The binder covered a largely polar surface of the AroM protein from Bacillales. At its center lay a helix bearing lysine, glutamine, proline and alanine side chains, flanked by loops and by part of another helix. The binder was an 89-residue miniprotein that met this surface with its third strand, the following loop and its second helix. All structures and binding outcomes described here were computed by a predictive model, and none was measured.

Target sequence: MKKIALVTIGQSPRVDMTPEMRPFLGADVEFVEAGALDSLSTEQIKALAPDPDEQTYVSRLRNGDSAKLSKQKLLPHLQAELQKVEKHVSSSIIVCTGHFPTIQHEKPLLFPDKILCHFVQAVIGDGTLGAIVPLEEQIQQLAGKWGELPLVSEAATPYASSDIEGAAAALKQQGATLLVLDCMGYTNAHKQRAQAATGLPVILARSAVARAAAELA

Starting binder sequence: MTIEEKFEMAKRFFEARGFDVSLEIPDEEDGVPDDMKLTLRDRKYGDDYALYPSDDTFNTEEQFLRFLEGLLEDALYELRQRRARRRRQ

Here is the predicted structure of the unmutated complex.
Amino acid sequence: MKKIALVTIGQSPRVDMTPEMRPFLGADVEFVEAGALDSLSTEQIKALAPDPDEQTYVSRLRNGDSAKLSKQKLLPHLQAELQKVEKHVSSSIIVCTGHFPTIQHEKPLLFPDKILCHFVQAVIGDGTLGAIVPLEEQIQQLAGKWGELPLVSEAATPYASSDIEGAAAALKQQGATLLVLDCMGYTNAHKQRAQAATGLPVILARSAVARAAAELA
Amino acid sequence: MTIEEKFEMAKRFFEARGFDVSLEIPDEEDGVPDDMKLTLRDRKYGDDYALYPSDDTFNTEEQFLRFLEGLLEDALYELRQRRARRRRQ
Repeated sequence: MKKIALVTIGQSPRVDMTPEMRPFLGADVEFVEAGALDSLSTEQIKALAPDPDEQTYVSRLRNGDSAKLSKQKLLPHLQAELQKVEKHVSSSIIVCTGHFPTIQHEKPLLFPDKILCHFVQAVIGDGTLGAIVPLEEQIQQLAGKWGELPLVSEAATPYASSDIEGAAAALKQQGATLLVLDCMGYTNAHKQRAQAATGLPVILARSAVARAAAELA
Repeated sequence: MTIEEKFEMAKRFFEARGFDVSLEIPDEEDGVPDDMKLTLRDRKYGDDYALYPSDDTFNTEEQFLRFLEGLLEDALYELRQRRARRRRQ
């Protein structure tokens, strides 16, 4: 039985996510889940809210709400939870498409942002990338994430009712030839809705990461 | 490593790589956790970037150097985002 850690920037377990990842990994893999916020009180979580101009991430909480989190403030908690869980598994996945170059690890660690960026580069050709991100402020915060690729971006939250179809259609109208749903929180249903609205290929973070983890396992 | 040793190592590291560095250490008498704040000023473009290196997590010189290398990558990534934002506007 191979064990893979899922280390979320939010609260574990991510019961909303693991059923969609499981089919790619096979029956011989067990998830061990940890979350950066797992040991924090509600007040401590509120203290992690981003200040102006800080890099902002969003994650679902156990109660179904979402929280905006400062990358810099959550990093020590993410590092600590990874260190605890990784000694019990063969590899770990950070459950976030954010950029985490300071994280130190002793065992193989999958970075969804690197997986997505390299996959996009491999398949985009001369096209234009259309990114859907959870929050409007992330459009500007992530303007350089994809390097020099032609990029158009729209916001639509994965954690509440939102107009994924409208966002995808706007990206197609702006010239996108490939869409990426740039958050581990987007679901197969979000991907299907974006594909149906545009006829474009759509990269879903959670499935791309699960397939990469399956290949490494 | 002491907090002073970490600051001096960080200062030398970033200054050698094109940044001016300043340090703020929060007043411990306020009861707030001690967060070392580094402000990096990119000499080439004049942009400031704030970092909050955890002082409890990485206590050997090897661990702290790897942490500084990660912080540099993160700062350069953020500065690329800001330049890309300006070009798109």

In the starting model, the binder's strand and loop lay along Gln72, Pro76 and Gln79 of the target. Its second helix crossed the target loop from His99 to Gln104 and reached the target segment from Gln140 to Lys145, with binder Asp74 forming a salt bridge to target Lys71. Each trial made one replacement in the best design so far, called the reference, which was initially the starting binder.

Trial 1 made the replacement R87Y near the end of the binder's second helix, where Arg87 had no steady contact with the target. The predicted affinity class for R87Y was unaltered. The tyrosine found no lasting partner either, although binder Arg82 now rested against target Asp53. Position 87 probably lay too far from the target to matter, and the arginine was kept.

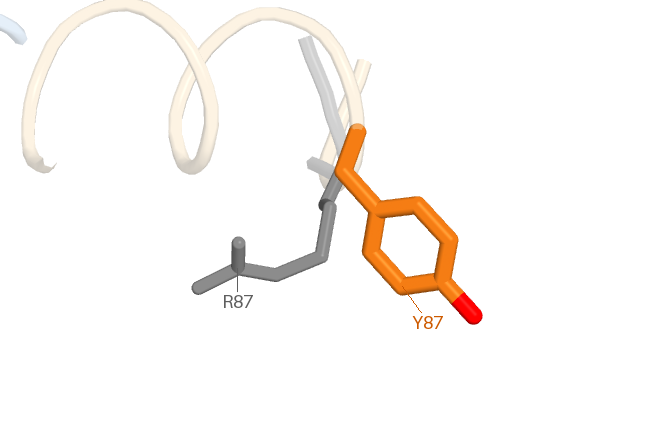
R87Y is shown with the old binder laid onto the new pose, the old side chain gray and the new one orange; target residues, blue in close-ups, are too distant to appear. In every panel, a dashed line is a polar contact in that particular model; some don't hold up in repeat predictions, and the text doesn't count them.

Trial 2 tested E78R in the same helix, where Glu78 only grazed target Gln55. Relative to the reference, E78R seemed to leave modelled complex formation unaffected. The arginine lay against Gln55, and binder Tyr77 and Gln81 gained hydrogen bonds to the target backbone, while binder Tyr49 and Asp74 lost theirs to target Gln72. Gains and losses may have cancelled, and the reference stood.

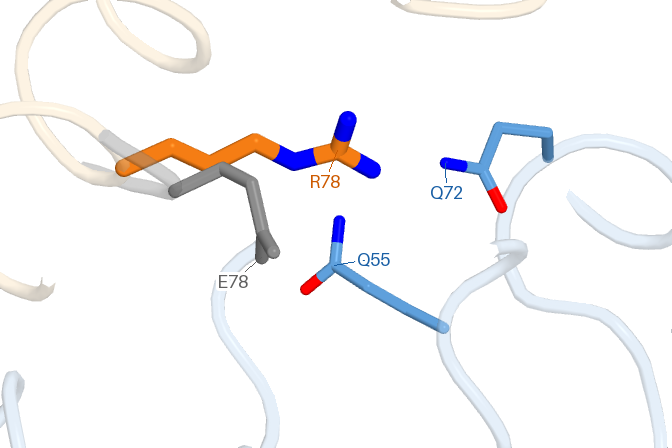
E78R is shown beside target Gln55 and Gln72.

Trial 3, F58Y, added a hydroxyl group to binder Phe58, a loop residue nestled against target Gln79 and Gln104. In the presence of F58Y, predicted binding appeared unaffected. The tyrosine kept both contacts and formed a hydrogen bond to Gln79. Such a bond replaces bonds to water, which may explain the lack of a net gain. Phe58 was retained.

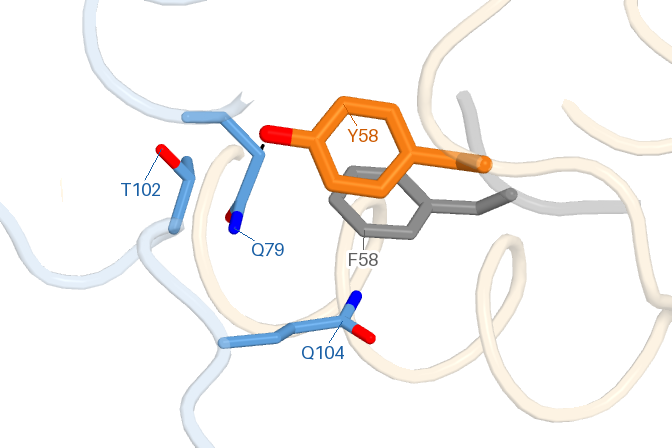
F58Y is shown with target Gln79, Thr102 and Gln104.

Trial 4 introduced T57K at the neighboring loop position, where Thr57 leaned on target Gln79. The T57K variant was expected to bind about as well as the reference. The lysine merely brushed target Pro76, Gln79 and Ala80, while binder Arg88 picked up a contact with target Leu151. The flexible, charged side chain apparently did not settle on this uncharged patch, and it was not adopted.

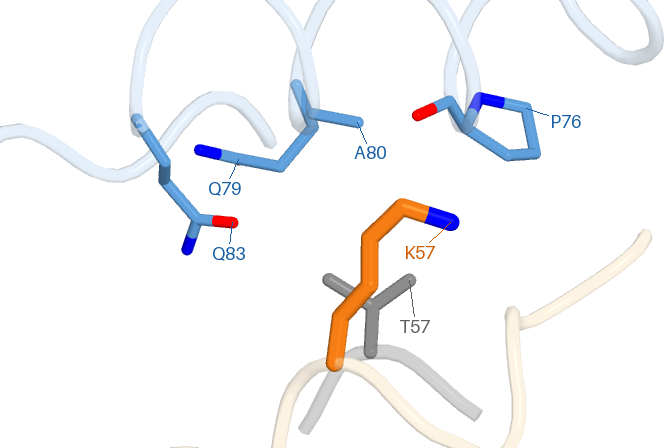
T57K is shown with target Pro76, Gln79, Ala80 and Gln83.

Trial 5 placed D34F in an earlier loop of the binder, where Asp34 made no persistent target contact. The predicted affinity class for D34F was greatly improved, and the variant became the reference. The phenylalanine itself only skimmed target Ala47 and Lys73. However, binder Pro33 now met Ala47 and made a backbone hydrogen bond to target His77, and binder Leu51 settled against target Gln72. Exchanging a carboxylate for a nonpolar ring may have let the whole loop approach the target, since the ring's own light contacts hardly explained so large an effect.

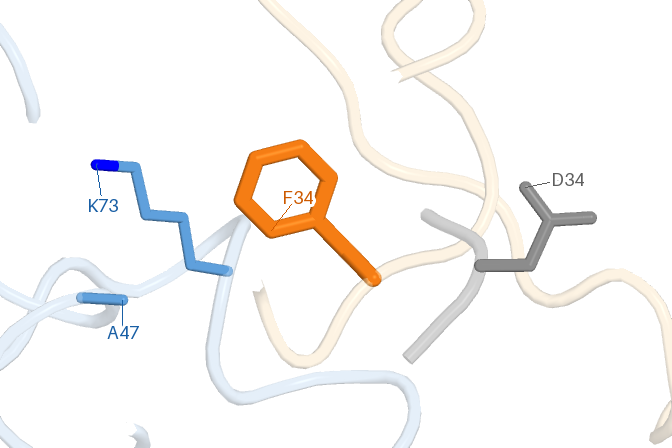
D34F is shown near target Ala47 and Lys73, with the old binder laid onto the new pose.

Trial 6 examined V32M in the same loop, where Val32 now touched target Ala47. Relative to the reference, V32M seemed to make no difference to computed complex formation. Methionine touched the same alanine and reached nothing further, suggesting that valine was already large enough for so small a partner. The reference was unchanged.

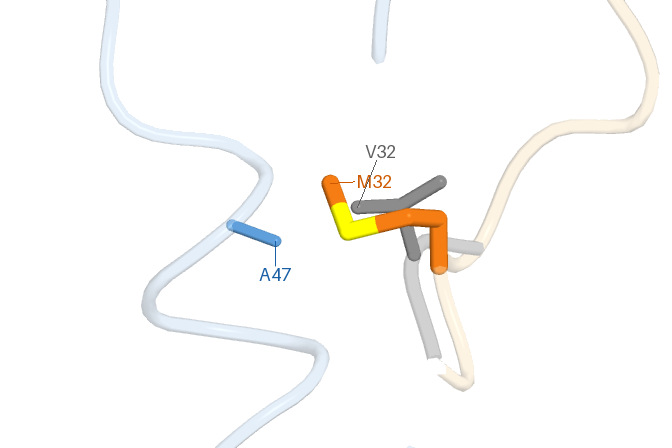
V32M is shown next to target Ala47.

Trial 7 made R85L in the second helix, where Arg85 lay against target Gln140 and donated a hydrogen bond to its backbone. With R85L present, predicted binding appeared diminished. Leucine preserved the packing, but its hydrocarbon side chain could not supply the hydrogen bond, which had probably helped to secure this end of the helix. Arg85 was kept.

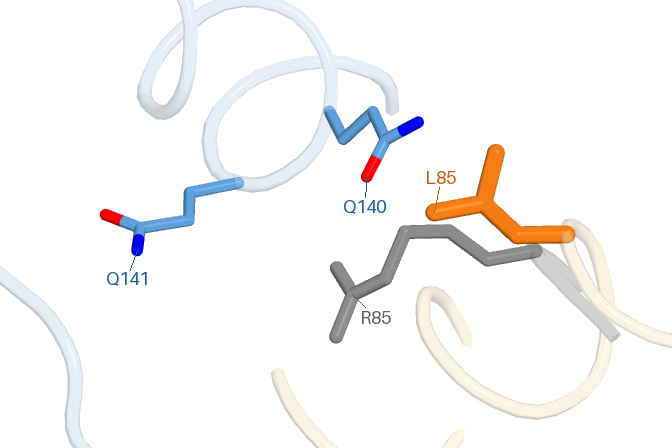
R85L is shown with target Gln140 and Gln141.

Trial 8 tested S54L in the loop after the third strand, where Ser54 sat against target Pro76. The S54L variant was predicted to bind about as tightly as the reference. Leucine also met Pro76, but binder Pro33 lost its packing with target Ala47, and target Gln72 lost its contact with binder Leu51 and its hydrogen bond to binder Asp74. These losses may have offset any benefit of the larger side chain, and the serine stayed.

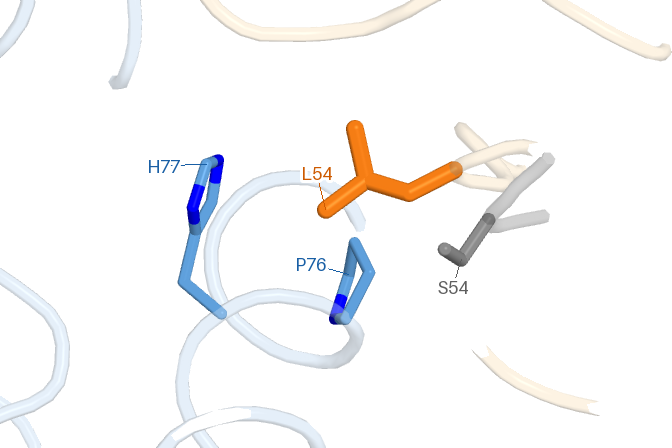
S54L is shown beside target Pro76 and His77.

Trial 9 returned to binder position 57 with T57L. In the current reference, Thr57 rested on target Ala80. The computed affinity class for T57L was improved, making D34F/T57L the reference. Leucine spanned target Pro76, Gln79 and Ala80, the residues that lysine had only brushed. The proline ring, glutamine methylenes and alanine methyl group offered a small nonpolar patch, which probably suited a branched hydrocarbon better than either polar side chain.

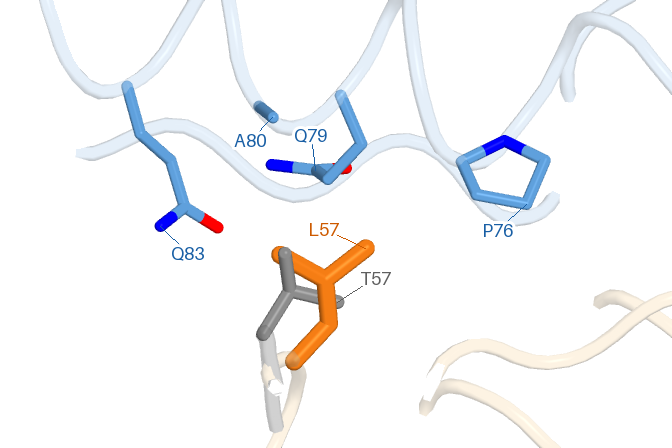
T57L is shown with target Pro76, Gln79, Ala80 and Gln83.

Trial 10 introduced F67Y in the second helix, where Phe67 lay over target Thr102. Relative to the reference, F67Y seemed neither to favor nor to disfavor the modelled complex. The ring stayed on Thr102, and elsewhere binder Tyr52 gained a hydrogen bond to target Asp51. The added hydroxyl found no target partner, so the two rings probably did the same work. Phe67 was retained.

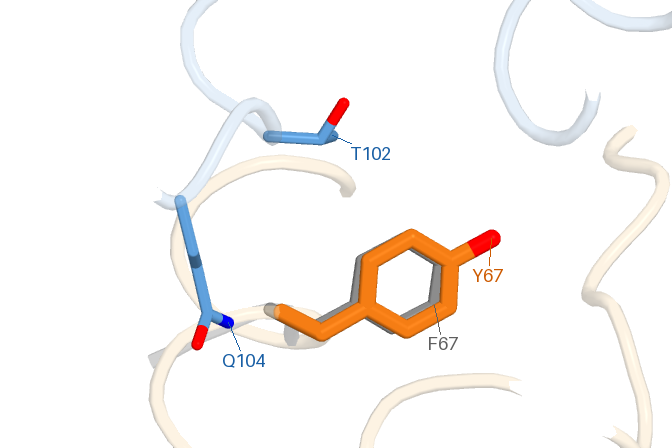
F67Y is shown with target Thr102 and Gln104.

Trial 11 made E78F at binder Glu78, which by then lay against target Gln55. In the presence of E78F, computed binding appeared unchanged. The ring spread across target Asp53, Glu54 and Gln55. Among the accompanying shifts, however, binder Asp74 and Arg82 lost hydrogen bonds to the target, and binder Asp48 came near the like charge of target Asp53. The broader packing may have been balanced by these polar costs, and the replacement was set aside.

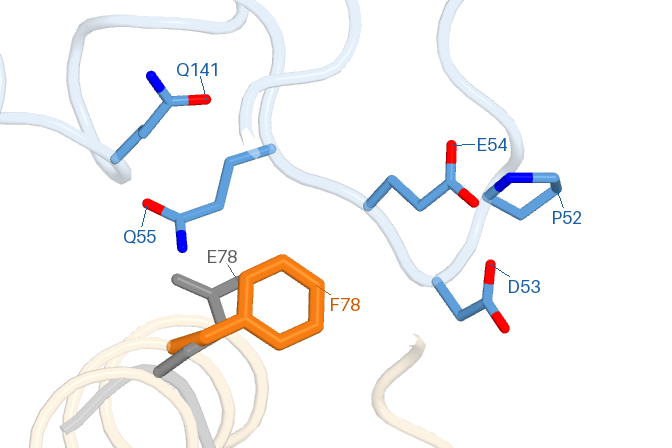
E78F is shown with target Pro52, Asp53, Glu54, Gln55 and Gln141.

Trial 12 examined Y49Q in the third strand, where Tyr49 both pressed against and hydrogen-bonded to target Gln72. The Y49Q variant was expected to bind less tightly than the reference. The new glutamine held no steady contact, and binder Tyr77 lost its hydrogen bond to the backbone of target Lys145. Although glutamine can form hydrogen bonds, it probably lacked the reach and rigid face of tyrosine. Tyr49 was kept.

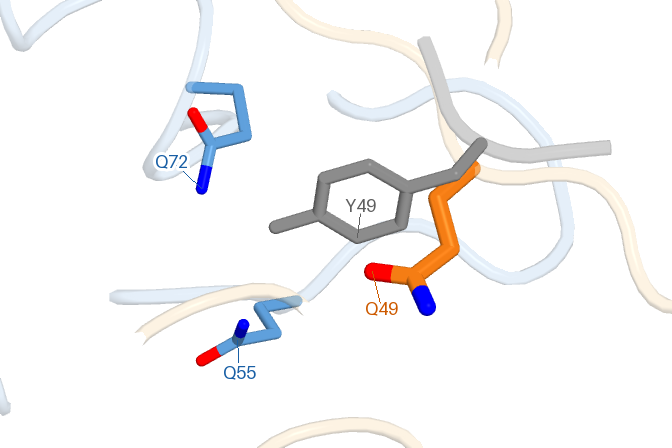
Y49Q is shown with target Gln55 and Gln72.

Trial 13, R66A, shortened binder Arg66, a second-helix residue that ran alongside target Gln104 and hydrogen-bonded to it. The predicted affinity class for R66A was unaltered, even though alanine lost the bond and scarcely reached Gln104. The arginine's interaction may have been worth little more than the cost of immobilizing a long side chain. The reference remained as before.

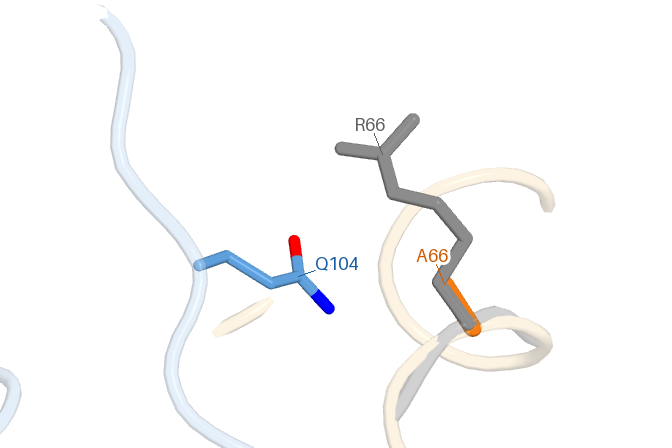
R66A is shown next to target Gln104.

Trial 14, F58G, removed the side chain of binder Phe58, which still lay against target Gln79 and Gln104. Relative to the reference, F58G seemed to disfavor complex formation in the prediction. Glycine kept neither contact, and the losses elsewhere included a hydrogen bond from binder Glu73 to target His99. A new salt bridge between binder Lys37 and target Asp51 did not compensate. Because tyrosine had been tolerated, the ring was probably the important feature, although glycine may also have loosened the loop. Phe58 stayed.

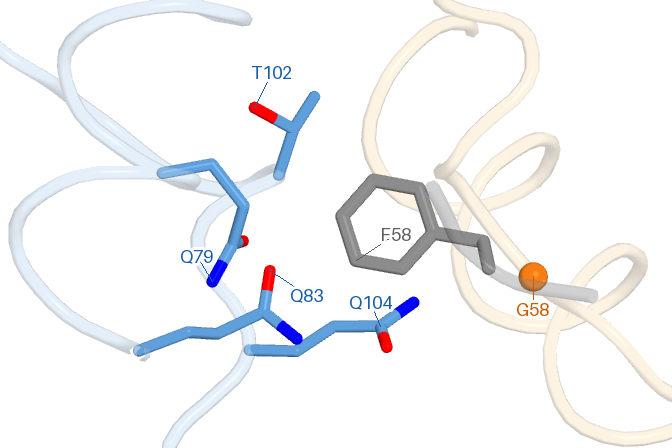
F58G is shown with target Gln79, Gln83, Thr102 and Gln104.

Trial 15 placed P53M at the end of the third strand, where Pro53 had no lasting target contact. In the presence of P53M, predicted binding appeared enhanced, and D34F/P53M/T57L became the reference. Methionine only grazed target Pro76, but binder Tyr52 formed a backbone-to-backbone hydrogen bond with target Gln72, and binder Leu51 reached target Leu75. Some packing by binder Pro33, Ser54 and Leu71 was lost. Proline restricts backbone geometry, so its removal may have let the strand fit the target helix more closely.

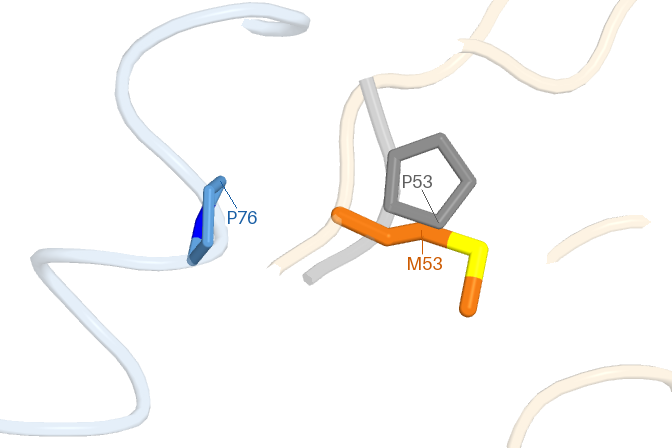
P53M is shown beside target Pro76.

Trial 16 tested L57Y in the binder loop, where Leu57 covered target Pro76 and Gln79. The L57Y variant was predicted to bind less tightly than the reference and was not adopted. Tyrosine kept both contacts and added a hydrogen bond to the backbone of Pro76, so the contacts alone did not explain the result. Its long, rigid ring may have fitted this patch less comfortably than leucine.

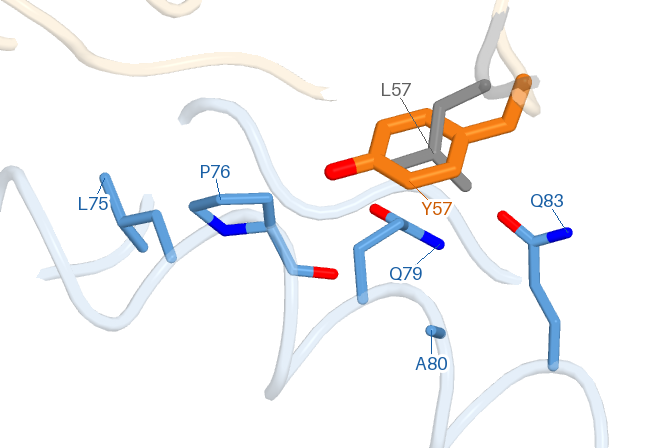
L57Y is shown with target Leu75, Pro76, Gln79, Ala80 and Gln83.

The best design of the series was D34F/P53M/T57L. It ranked far above the starting binder in predicted binding, and its interface was modelled with confidence.

Final binder sequence: MTIEEKFEMAKRFFEARGFDVSLEIPDEEDGVPFDMKLTLRDRKYGDDYALYMSDDLFNTEEQFLRFLEGLLEDALYELRQRRARRRRQ

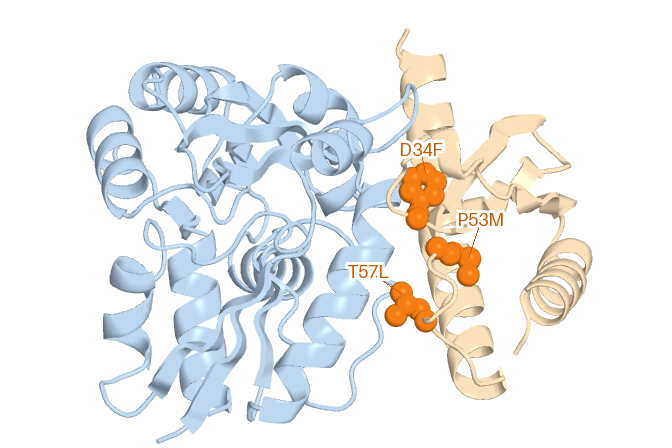
The whole final complex is shown with the target pale blue, the binder pale orange and the side chains of D34F/P53M/T57L as orange spheres.

Taken together, the predictions favored nonpolar and aromatic side chains along the target's central helix. The binder was best served by tyrosine at position 49 against target Gln72, leucine at 57 against target Pro76 and Gln79, and phenylalanine or tyrosine at 58 against target Gln79 and Gln104. The predictions also favored phenylalanine over aspartate at binder position 34, the largest single gain, and methionine over proline at 53. Both appeared to act mainly through their neighbors.

Along the binder's second helix, arginine was preferred to leucine at position 85, probably for its hydrogen bond to the backbone of target Gln140. The final model also retained the salt bridge from binder Asp74 to target Lys71 and showed binder Tyr77 and Gln81 bonded to the target backbone, although these positions were never varied.

The predictions argued against stripping the ring from binder position 49 or 58, placing tyrosine at 57, or giving up the polar group at 85. The replacements tried at binder positions 32, 54, 66, 67, 78 and 87 made little difference. On this surface an extra side-chain hydrogen bond did not by itself improve predicted binding, and the gains came with nonpolar replacements that appeared to seat the binder's loops and strand more closely on the target.